The target is a HipA N-terminal domain-containing protein from Gammaproteobacteria, and the sequence used here may be a single domain of it. Its binding site combines strands and loops, with a mix of charged, polar and hydrophobic side chains.

Target sequence: MGRKVNVFMFGKLAGTIEEFNDQFAFTYSDNYKGKSVSLSLPIAQKTHLSKELHPYFTGLIPEGWLKKRFSEIQKIDERDTFGLLSANGADLLGAITVLPYVREHDSAKQVINT

The binder is an antibody Fv, with residues numbered sequentially along each chain rather than by an antibody scheme.

Starting heavy and light chains: VH: QVQLQQSGPELVRPGASVKMSCKASGYTFTSYNMHWVKQRPGQALEWIGMIDPSNGVSTLNQKFRGKATLNVDKSSNTAYMQLSSLTSEDSAVYYCARLETPTAYWGQGTTLTVSS VL: DIQMTQSPASLSASVGETVTITCRASENIDNKLTWYQQKQGKSPQLLVYNADNLAEGVPSRFSGSGSGTQFSLKINSLQPEDFGGYFCQHSATVPRTFGGGTKLEVK

Computed backbone of the complex, before any changes:
Amino acid sequence: MGRKVNVFMFGKLAGTIEEFNDQFAFTYSDNYKGKSVSLSLPIAQKTHLSKELHPYFTGLIPEGWLKKRFSEIQKIDERDTFGLLSANGADLLGAITVLPYVREHDSAKQVINT
Amino acid sequence: QVQLQQSGPELVRPGASVKMSCKASGYTFTSYNMHWVKQRPGQALEWIGMIDPSNGVSTLNQKFRGKATLNVDKSSNTAYMQLSSLTSEDSAVYYCARLETPTAYWGQGTTLTVSS
Amino acid sequence: DIQMTQSPASLSASVGETVTITCRASENIDNKLTWYQQKQGKSPQLLVYNADNLAEGVPSRFSGSGSGTQFSLKINSLQPEDFGGYFCQHSATVPRTFGGGTKLEVK
């Protein structure tokens, strides 16, 4: 189906990003008790739909020369912002880490290995 | 207490359109997607789609593209579904539902009868 | 689309018996499987979410199990109020398909 990733905030699973054919959904984990990942993604709203990858996540991808370099090295189209986020999600600056999707039960192992 | 109150039964002719409503109460309307589900007599449930009330973005089952249109009115906490170009295959009970785990809340259903 | 194959389509049982209903997904849906009960003429009610978590207020005689593609709903020691319809649904992707349903009838 579409692509899906786990989103961690300060090492805790916050939710998932799921790509549908022409849309995206960010869904907070049922067990997440931390802060909203963004003011534009308030935790009070469990599932956020958007036609493009949500701008907060797009903004985590480096711009300019560095974005072009990641695109060239990783062979991911610069316009595939979800692909770039997924490929570089372990090395983002700040509180957010993006890792391959696994069930929530298994997700703690992902953070330990990064 | 979460409640989803749907509009009353509809009797319409083939080729017409219908718009049914689902009024939400007891929770913050914009915090949960609203789902729509079809159930023909004696048949399985079919997922029509969902809508994010905070921004009006909707996702439809491909089977219902061109048939169903989903909208919300945030000021009245009401979700709407319009069905177009009605045929006898559209005769069914239609539910709105809030289906985010760990809960599920369903409206009482709106019966649509398409008859010549 | 992910197909949900639910079996059996109908089932007769007596009060006090234990029954099992199954759903099979055509693709891996991890634990994204929900069970609903639906009485004749009523809207569905949630029984189990994420394959094996009992919804609030649901009696402990209900239990769900499975992951990946094979899932079961078990009802221990049937009570008179347990007869009716049962459906599974996946929420792994769009569209969110339902199983064909099981009608549980008193023998």
């Amino acid at each position: 189906m579409g692509r899906k990733v786990n989103v961690f905030m300060f090492g805790k699973l916050a939710g998932t990003i799921e790509e549908f054919n022409d849309q995206f959904a960010f869904t907070y984990s049922d067990n997440y008790k931390g802060k909203s990942v963004s003011l534009s993604l308030p935790i009070a709203q469990k599932t956020h739909l958007s036609k493009e990858l949500h701008p907060y996540f797009t903004g985590l991808i480096p711009e300019g020369w560095l974005k072009k370099r990641f695109s060239e090295i990783q062979k991911i189209d610069e316009r595939d912002t979800f692909g770039l986020l997924s490929a570089n999600g372990a090395d983002l600056l700040g509180a957010i880490t993006v890792l391959p999707y696994v069930r929530e039960h298994d997700s703690a192992k992902q953070v330990i290995n990064t | 207490q979460v409640q989803l109150q749907q509009s009353g039964p509809e009797l319409v002719r083939p080729g017409a359109s219908v718009k049914m409503s689902c009024k939400a109460s007891g929770y913050t309307f914009t915090s949960y997607n609203m789902h729509w589900v079809k159930q023909r007599p004696g048949q399985a449930l079919e997922w029509i789609g969902m809508i994010d009330p905070s921004n009006g973005v909707s996702t439809l089952n491909q089977k219902f593209r061109g048939k169903a249109t989903l909208n919300v009115d945030k000021s009245s906490n009401t979700a709407y579904m319009q069905l177009s170009s009605l045929t006898s295959e559209d005769s069914a009970v239609y539910y709105c539902a809030r289906l985010e785990t760990p809960t599920a809340y369903w409206g009482q259903g709106t019966t649509l009868t398409v008859s010549s | 689309d992910i197909q949900m194959t639910q079996s059996p389509a109908s089932l007769s049982a007596s009060v006090g018996e234990t029954v099992t209903i199954t759903c099979r997904a055509s693709e891996n849906i991890d634990n994204k499987l929900t069970w609903y009960q639906q009485k004749q003429g009523k809207s569905p009610q949630l029984l189990v979410y994420n394959a094996d978590n009992l919804a609030e207020g649901v009696p402990s005689r209900f239990s769900g199990s499975g992951s990946g593609t094979q899932f079961s709903l078990k009802i221990n020691s049937l009570q008179p109020e347990d007869f009716g319809g049962y459906f599974c649904q996946h929420s792994a992707t769009v569209p969110r398909t339902f199983g064909g349903g099981t009608k549980l009838e008193v023998k």

None of these binders has been made or tested, so every structure and binding effect is a prediction. Each round makes one replacement in the parent, the best design so far. Binder residues are marked heavy or light.

## Round 1: heavy 57

Heavy V57, in CDR-H2, rests against the target's L49, S50 and K51. Does V to I at position 57 reduce binding?

Result: Yes, predicted binding falls sharply, and the variant has no reliable pose on the target. Isoleucine adds only one carbon, so valine may already fill the available space. The parent keeps it.

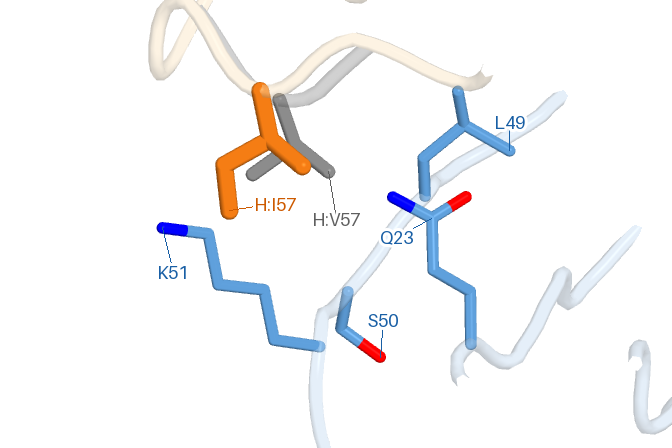
Heavy V to I at position 57 near target L49, S50 and K51, with the old side chain gray, the new one orange and target residues blue. Only one of the repeated predictions is pictured each time, with dashes for its possible hydrogen bonds; the description keeps to bonds found in a majority of the models.

## Round 2: heavy 102

Heavy P102, in CDR-H3, only grazes target K46. Would P to E at position 102 compromise the binder's hold?

Result: Yes, the predicted hold weakens, and the pose becomes uncertain. An acid near a lysine looks attractive, but proline's rigid ring may matter more by shaping the loop. Proline stays.

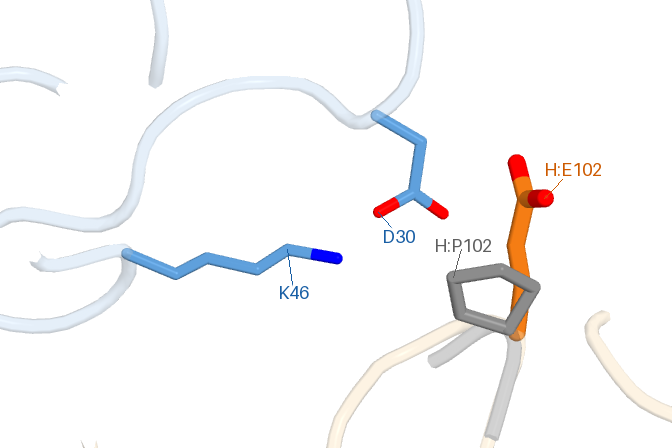
Heavy P to E at position 102, with target D30 and K46.

## Round 3: heavy 58

Heavy S58, in CDR-H2, hydrogen-bonds to target Q23 through its backbone. Is the variant with S to T at position 58 worse at binding than the parent?

Result: Yes, it is predicted to be far worse, with no dependable pose, and is dropped. Threonine could make the same backbone bond, so the contacts offer no direct explanation. Its branched side chain may disturb the local backbone shape.

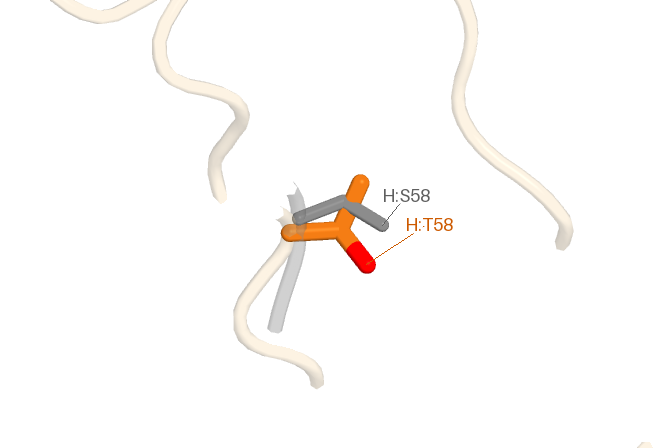
Heavy S to T at position 58, with no target residue close enough to draw.

## Round 4: heavy 100

Heavy E100, in CDR-H3, makes a hydrogen bond to target T47. Is binding lower or higher after E to R at position 100?

Result: Much lower in the prediction, and no clear pose emerges. Arginine probably cannot take over glutamate's hydrogen bond, and it would bring a positive charge near target K46. The glutamate remains.

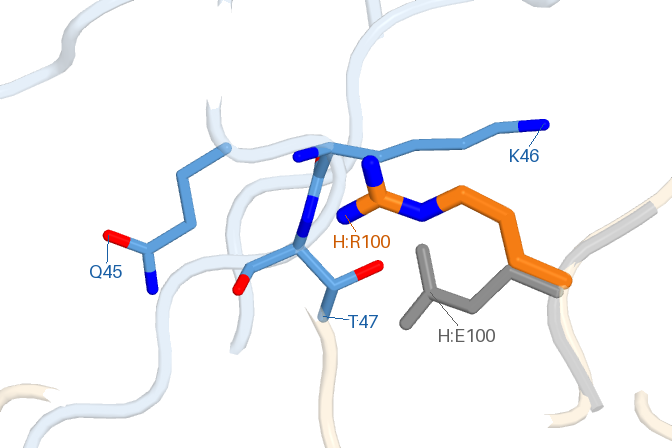
Heavy E to R at position 100, with target Q45, K46 and T47.

## Round 5: heavy 59

Heavy T59, in CDR-H2, hydrogen-bonds to target Q23. Does T to R at position 59 leave binding unchanged?

Result: No, computed binding drops steeply, and the variant cannot be placed with confidence. Arginine is probably too long for a spot where a short hydroxyl side chain already reaches its partner. Threonine stays.

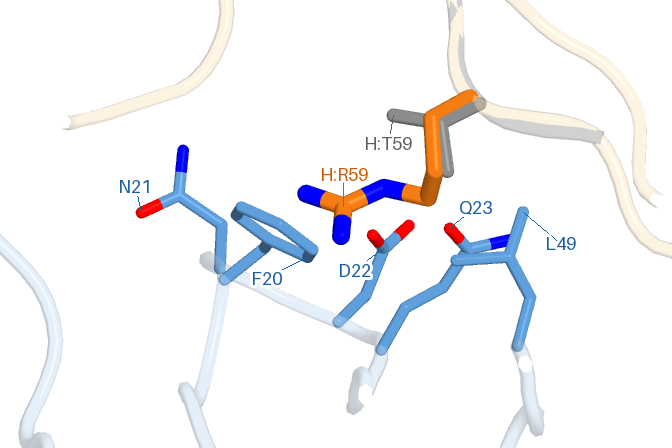
Heavy T to R at position 59, with target F20, Q23 and L49.

## Round 6: heavy 58

Heavy S58 still makes its backbone bond to target Q23. Suppose S to P at position 58 were introduced. What would happen to binding?

Result: It would be expected to weaken greatly, with no settled pose. Proline and threonine both restrict the backbone more than serine does, which suggests this stretch needs a particular shape to meet Q23. Serine is kept.

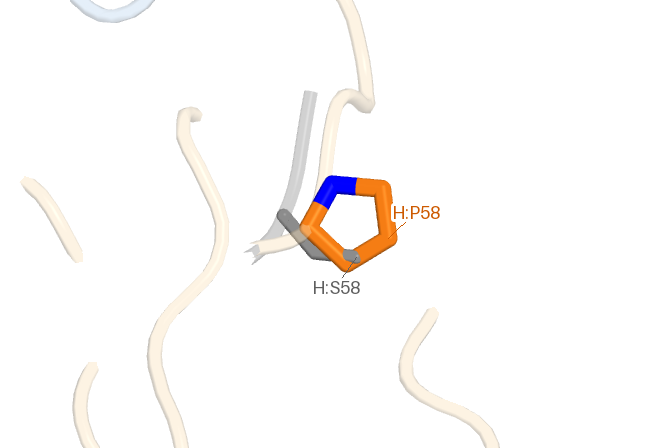
Heavy S to P at position 58, with no target residue within drawing range.

## Round 7: light 30

Light D30, in CDR-L1, lies against target R103. Does D to Q at position 30 reduce binding?

Result: Yes, predicted binding is greatly reduced, and the pose is unreliable. Glutamine is polar but neutral, so the likely cost is the lost attraction to the positive arginine. The parent is unchanged.

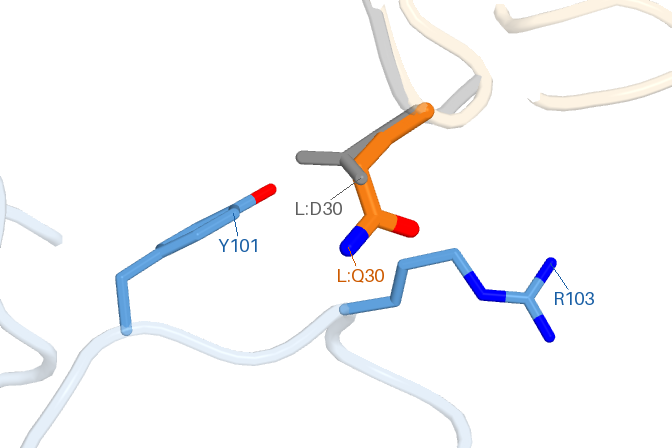
Light D to Q at position 30, with target Y101 and R103.

## Round 8: light 30

Light D30 remains in contact with target R103. Would D to G at position 30 compromise the hold on the target?

Result: Yes, the modelled hold is far weaker, with no convincing pose. Glycine removes the side chain altogether, presumably giving up both packing and charge attraction. It is not adopted.

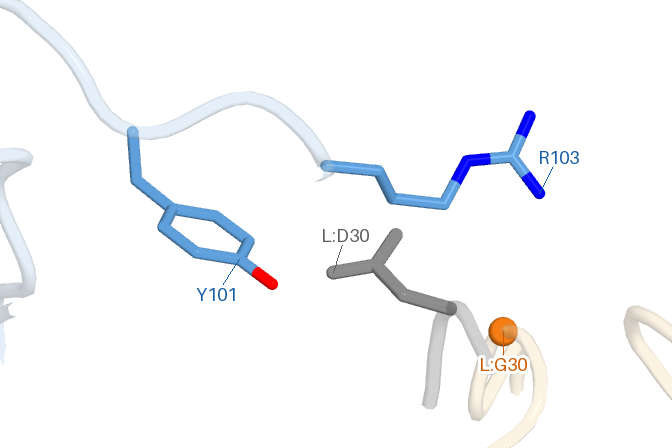
Light D to G at position 30, beside target Y101 and R103.

## Round 9: light 30

The next replacement puts a hydrophobic side chain where light D30 meets target R103. Is the variant with D to L at position 30 worse at binding than the parent?

Result: Yes, far worse by prediction, and its placement is uncertain. Leucine branches much as aspartate does, which suggests that shape alone cannot stand in for charge. Aspartate stays.

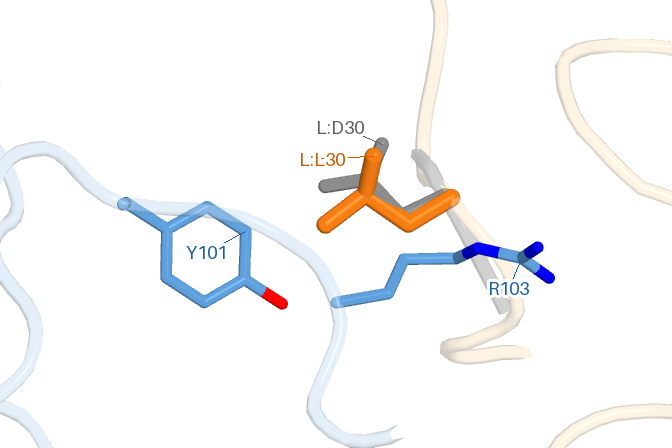
Light D to L at position 30, near target Y101 and R103.

## Round 10: light 30

An aromatic ring can stack on an arginine such as target R103, the partner of light D30. Is binding lower or higher after D to W at position 30?

Result: Predicted binding is much lower, again without a trustworthy pose. Tryptophan is bulky, but the simplest reading is that it shares the flaw of glutamine, glycine and leucine: no negative charge. The starting design remains the parent.

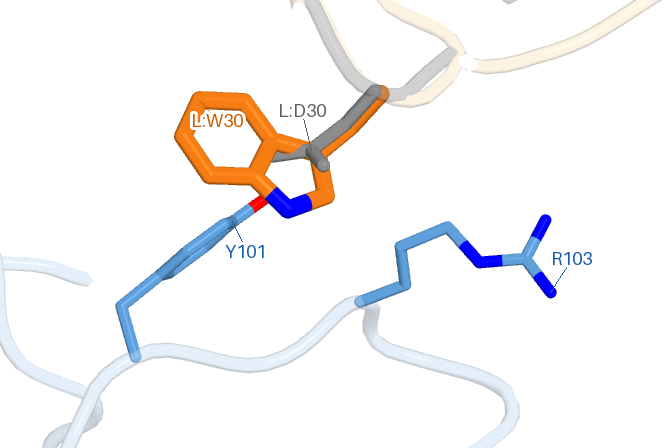
Light D to W at position 30, alongside target Y101 and R103.

## Round 11: light 95

Light P95, in CDR-L3, has no consistent contact with the target. Does P to R at position 95 leave binding unchanged?

Result: No, predicted binding goes up, and this variant becomes the parent. The arginine itself only brushes target N21, but its neighbors gain backbone hydrogen bonds, light A92 to target K4 and light V94 to target E18. Removing proline may let the loop settle against these strand residues, so the benefit could be largely indirect.

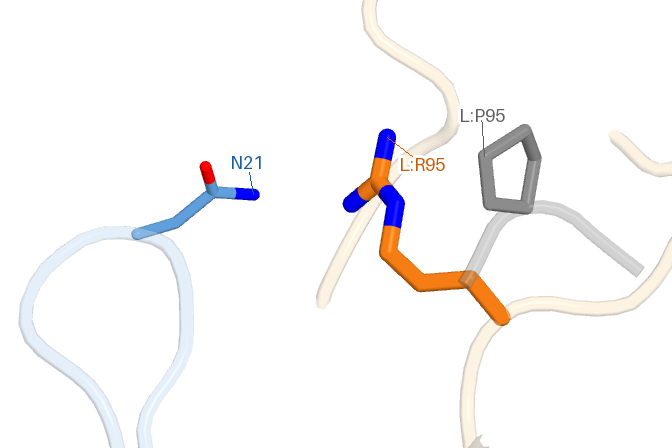
Light P to R at position 95, with target N21.

## Round 12: heavy 31

In the new parent, heavy S31 of CDR-H1 makes only glancing contact with target A44, Q45 and K46. Suppose S to D at position 31 were introduced. What would happen to binding?

Result: It is predicted to improve, and the replacement carries forward. Heavy D31 sits against A44. Elsewhere, light V94 gains contact with target A25, while heavy T101 loses its hydrogen bond to target D30. The aspartate makes no salt bridge, so the gain may come from closer packing and a small shift across the interface.

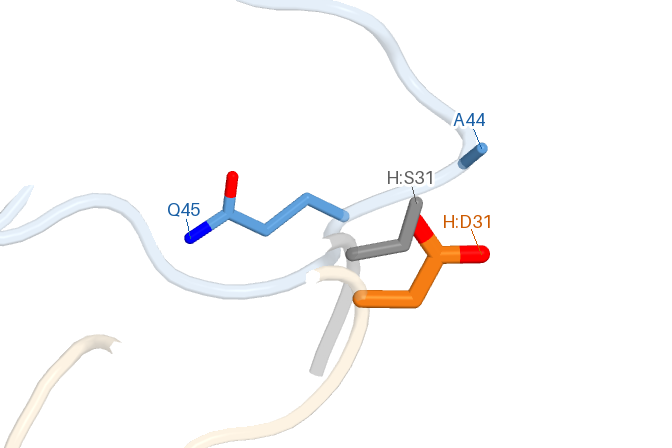
Heavy S to D at position 31, with target A44 and Q45.

## Round 13: light 30

In this parent, light D30 both lies against target R103 and forms a salt bridge with it. Does D to Q at position 30 reduce binding in this setting?

Result: Yes, predicted binding falls, though less severely than in round 7. Glutamine still touches R103, but the salt bridge is gone, and light R95 loses a contact it has with target F20 in the parent. The improved interface may cushion the loss of charge. Aspartate is retained.

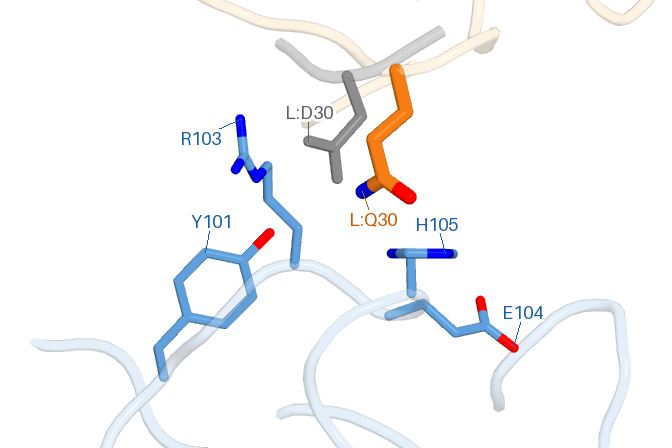
Light D to Q at position 30, with target Y101, R103, E104 and H105.

## Round 14: light 30

Glutamate is one carbon longer than light D30, the salt-bridge partner of target R103. Would D to E at position 30 compromise the hold?

Result: Unlikely; the predicted hold stays about the same. Light E30 still rests on R103 and trades the salt bridge for hydrogen bonds to target Y101 and the backbone of target E104. Those bonds, perhaps with longer-range attraction to the arginine, seem to compensate. With no clear gain, the parent keeps aspartate.

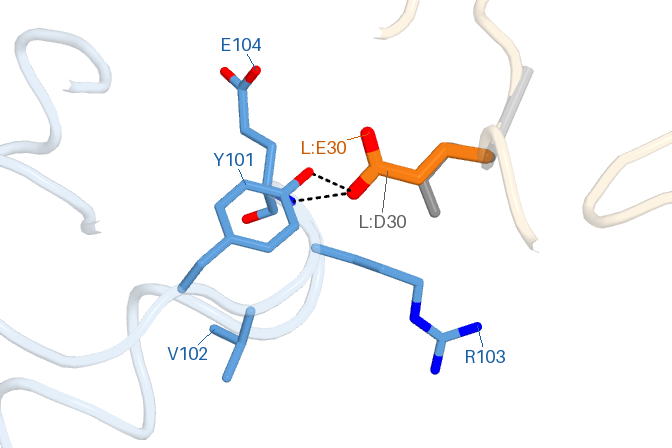
Light D to E at position 30, with target Y101, R103 and E104.

## Round 15: heavy 33

Heavy N33, in CDR-H1, is only loosely in touch with target Q45 and T47. Is the variant with N to D at position 33 worse at binding than the parent?

Result: Yes, it is computed to be far worse, and no reliable pose is found. The two side chains are nearly the same size, which points to the charge, possibly buried without a positive partner. The parent stands.

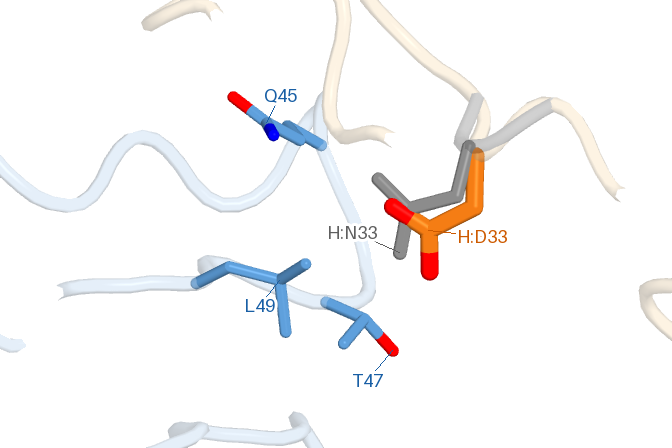
Heavy N to D at position 33, with target Q45, T47 and L49.

## Round 16: heavy 33

Heavy N33 still skims target Q45 and T47. Is binding lower or higher after N to L at position 33?

Result: Higher, according to the prediction, and the replacement is kept. Heavy L33 nestles against target T47 and L49. Threonine's methyl group and the target leucine offer a nonpolar surface, which would explain why leucine suits this spot and aspartate does not.

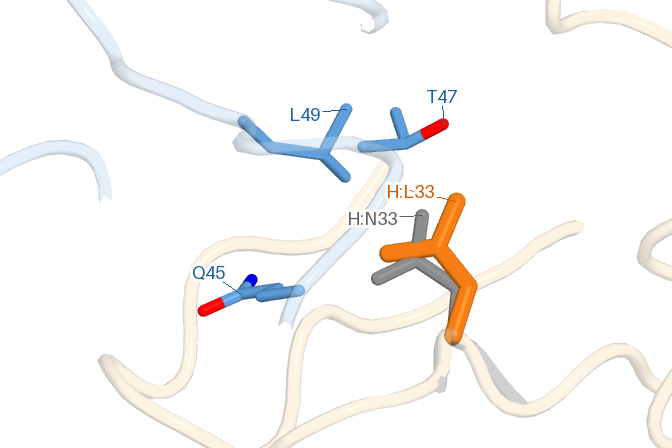
Heavy N to L at position 33, beside target Q45, T47 and L49.

## What this target wants

The best design combines light P to R at position 95, heavy S to D at position 31 and heavy N to L at position 33. It has a confidently modelled interface and is predicted to bind far better than the starting design.

Final heavy and light chains: VH: QVQLQQSGPELVRPGASVKMSCKASGYTFTDYLMHWVKQRPGQALEWIGMIDPSNGVSTLNQKFRGKATLNVDKSSNTAYMQLSSLTSEDSAVYYCARLETPTAYWGQGTTLTVSS VL: DIQMTQSPASLSASVGETVTITCRASENIDNKLTWYQQKQGKSPQLLVYNADNLAEGVPSRFSGSGSGTQFSLKINSLQPEDFGGYFCQHSATVRRTFGGGTKLEVK

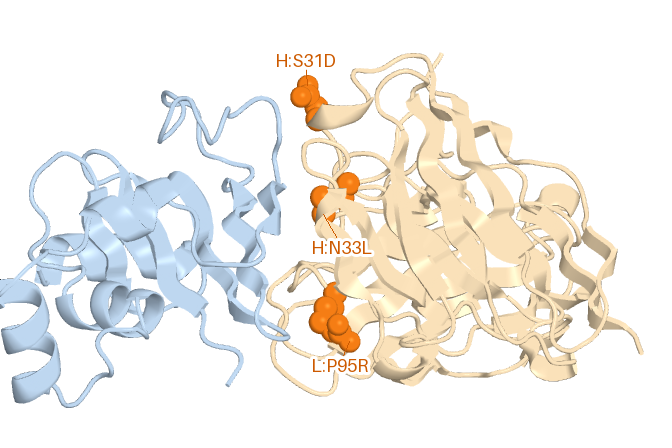
The final complex, with the target pale blue, the binder pale orange and the side chains that differ from the start as orange spheres.

The predictions favor compact hydrophobic side chains around target L49 and F20. Heavy L33, M50 and V57 gather on L49, while heavy M50, heavy T59 and light V94 cover F20. The fit appears tight, since even isoleucine is disfavored at heavy 57.

Around that patch, they favor short polar residues. Heavy D52 and S54 hydrogen-bond to target Q45, heavy D52 and N55 to the backbone of target L49, and heavy T59 and the backbone of heavy S58 to target Q23. Aspartate is preferred over serine at heavy 31, against target A44. Arginine is preferred over proline at light 95, probably because the neighboring backbone can then reach target K4 and E18.

Charges pair up as well. Light 30 favors an acid, either aspartate or glutamate, facing target R103. Heavy E100 lies against target K46, and light K32 forms a salt bridge with target D30.

The predictions argue against neutral side chains at light 30, aspartate at heavy 33, arginine at heavy 59 or 100, threonine or proline at heavy 58, and glutamate in place of heavy P102.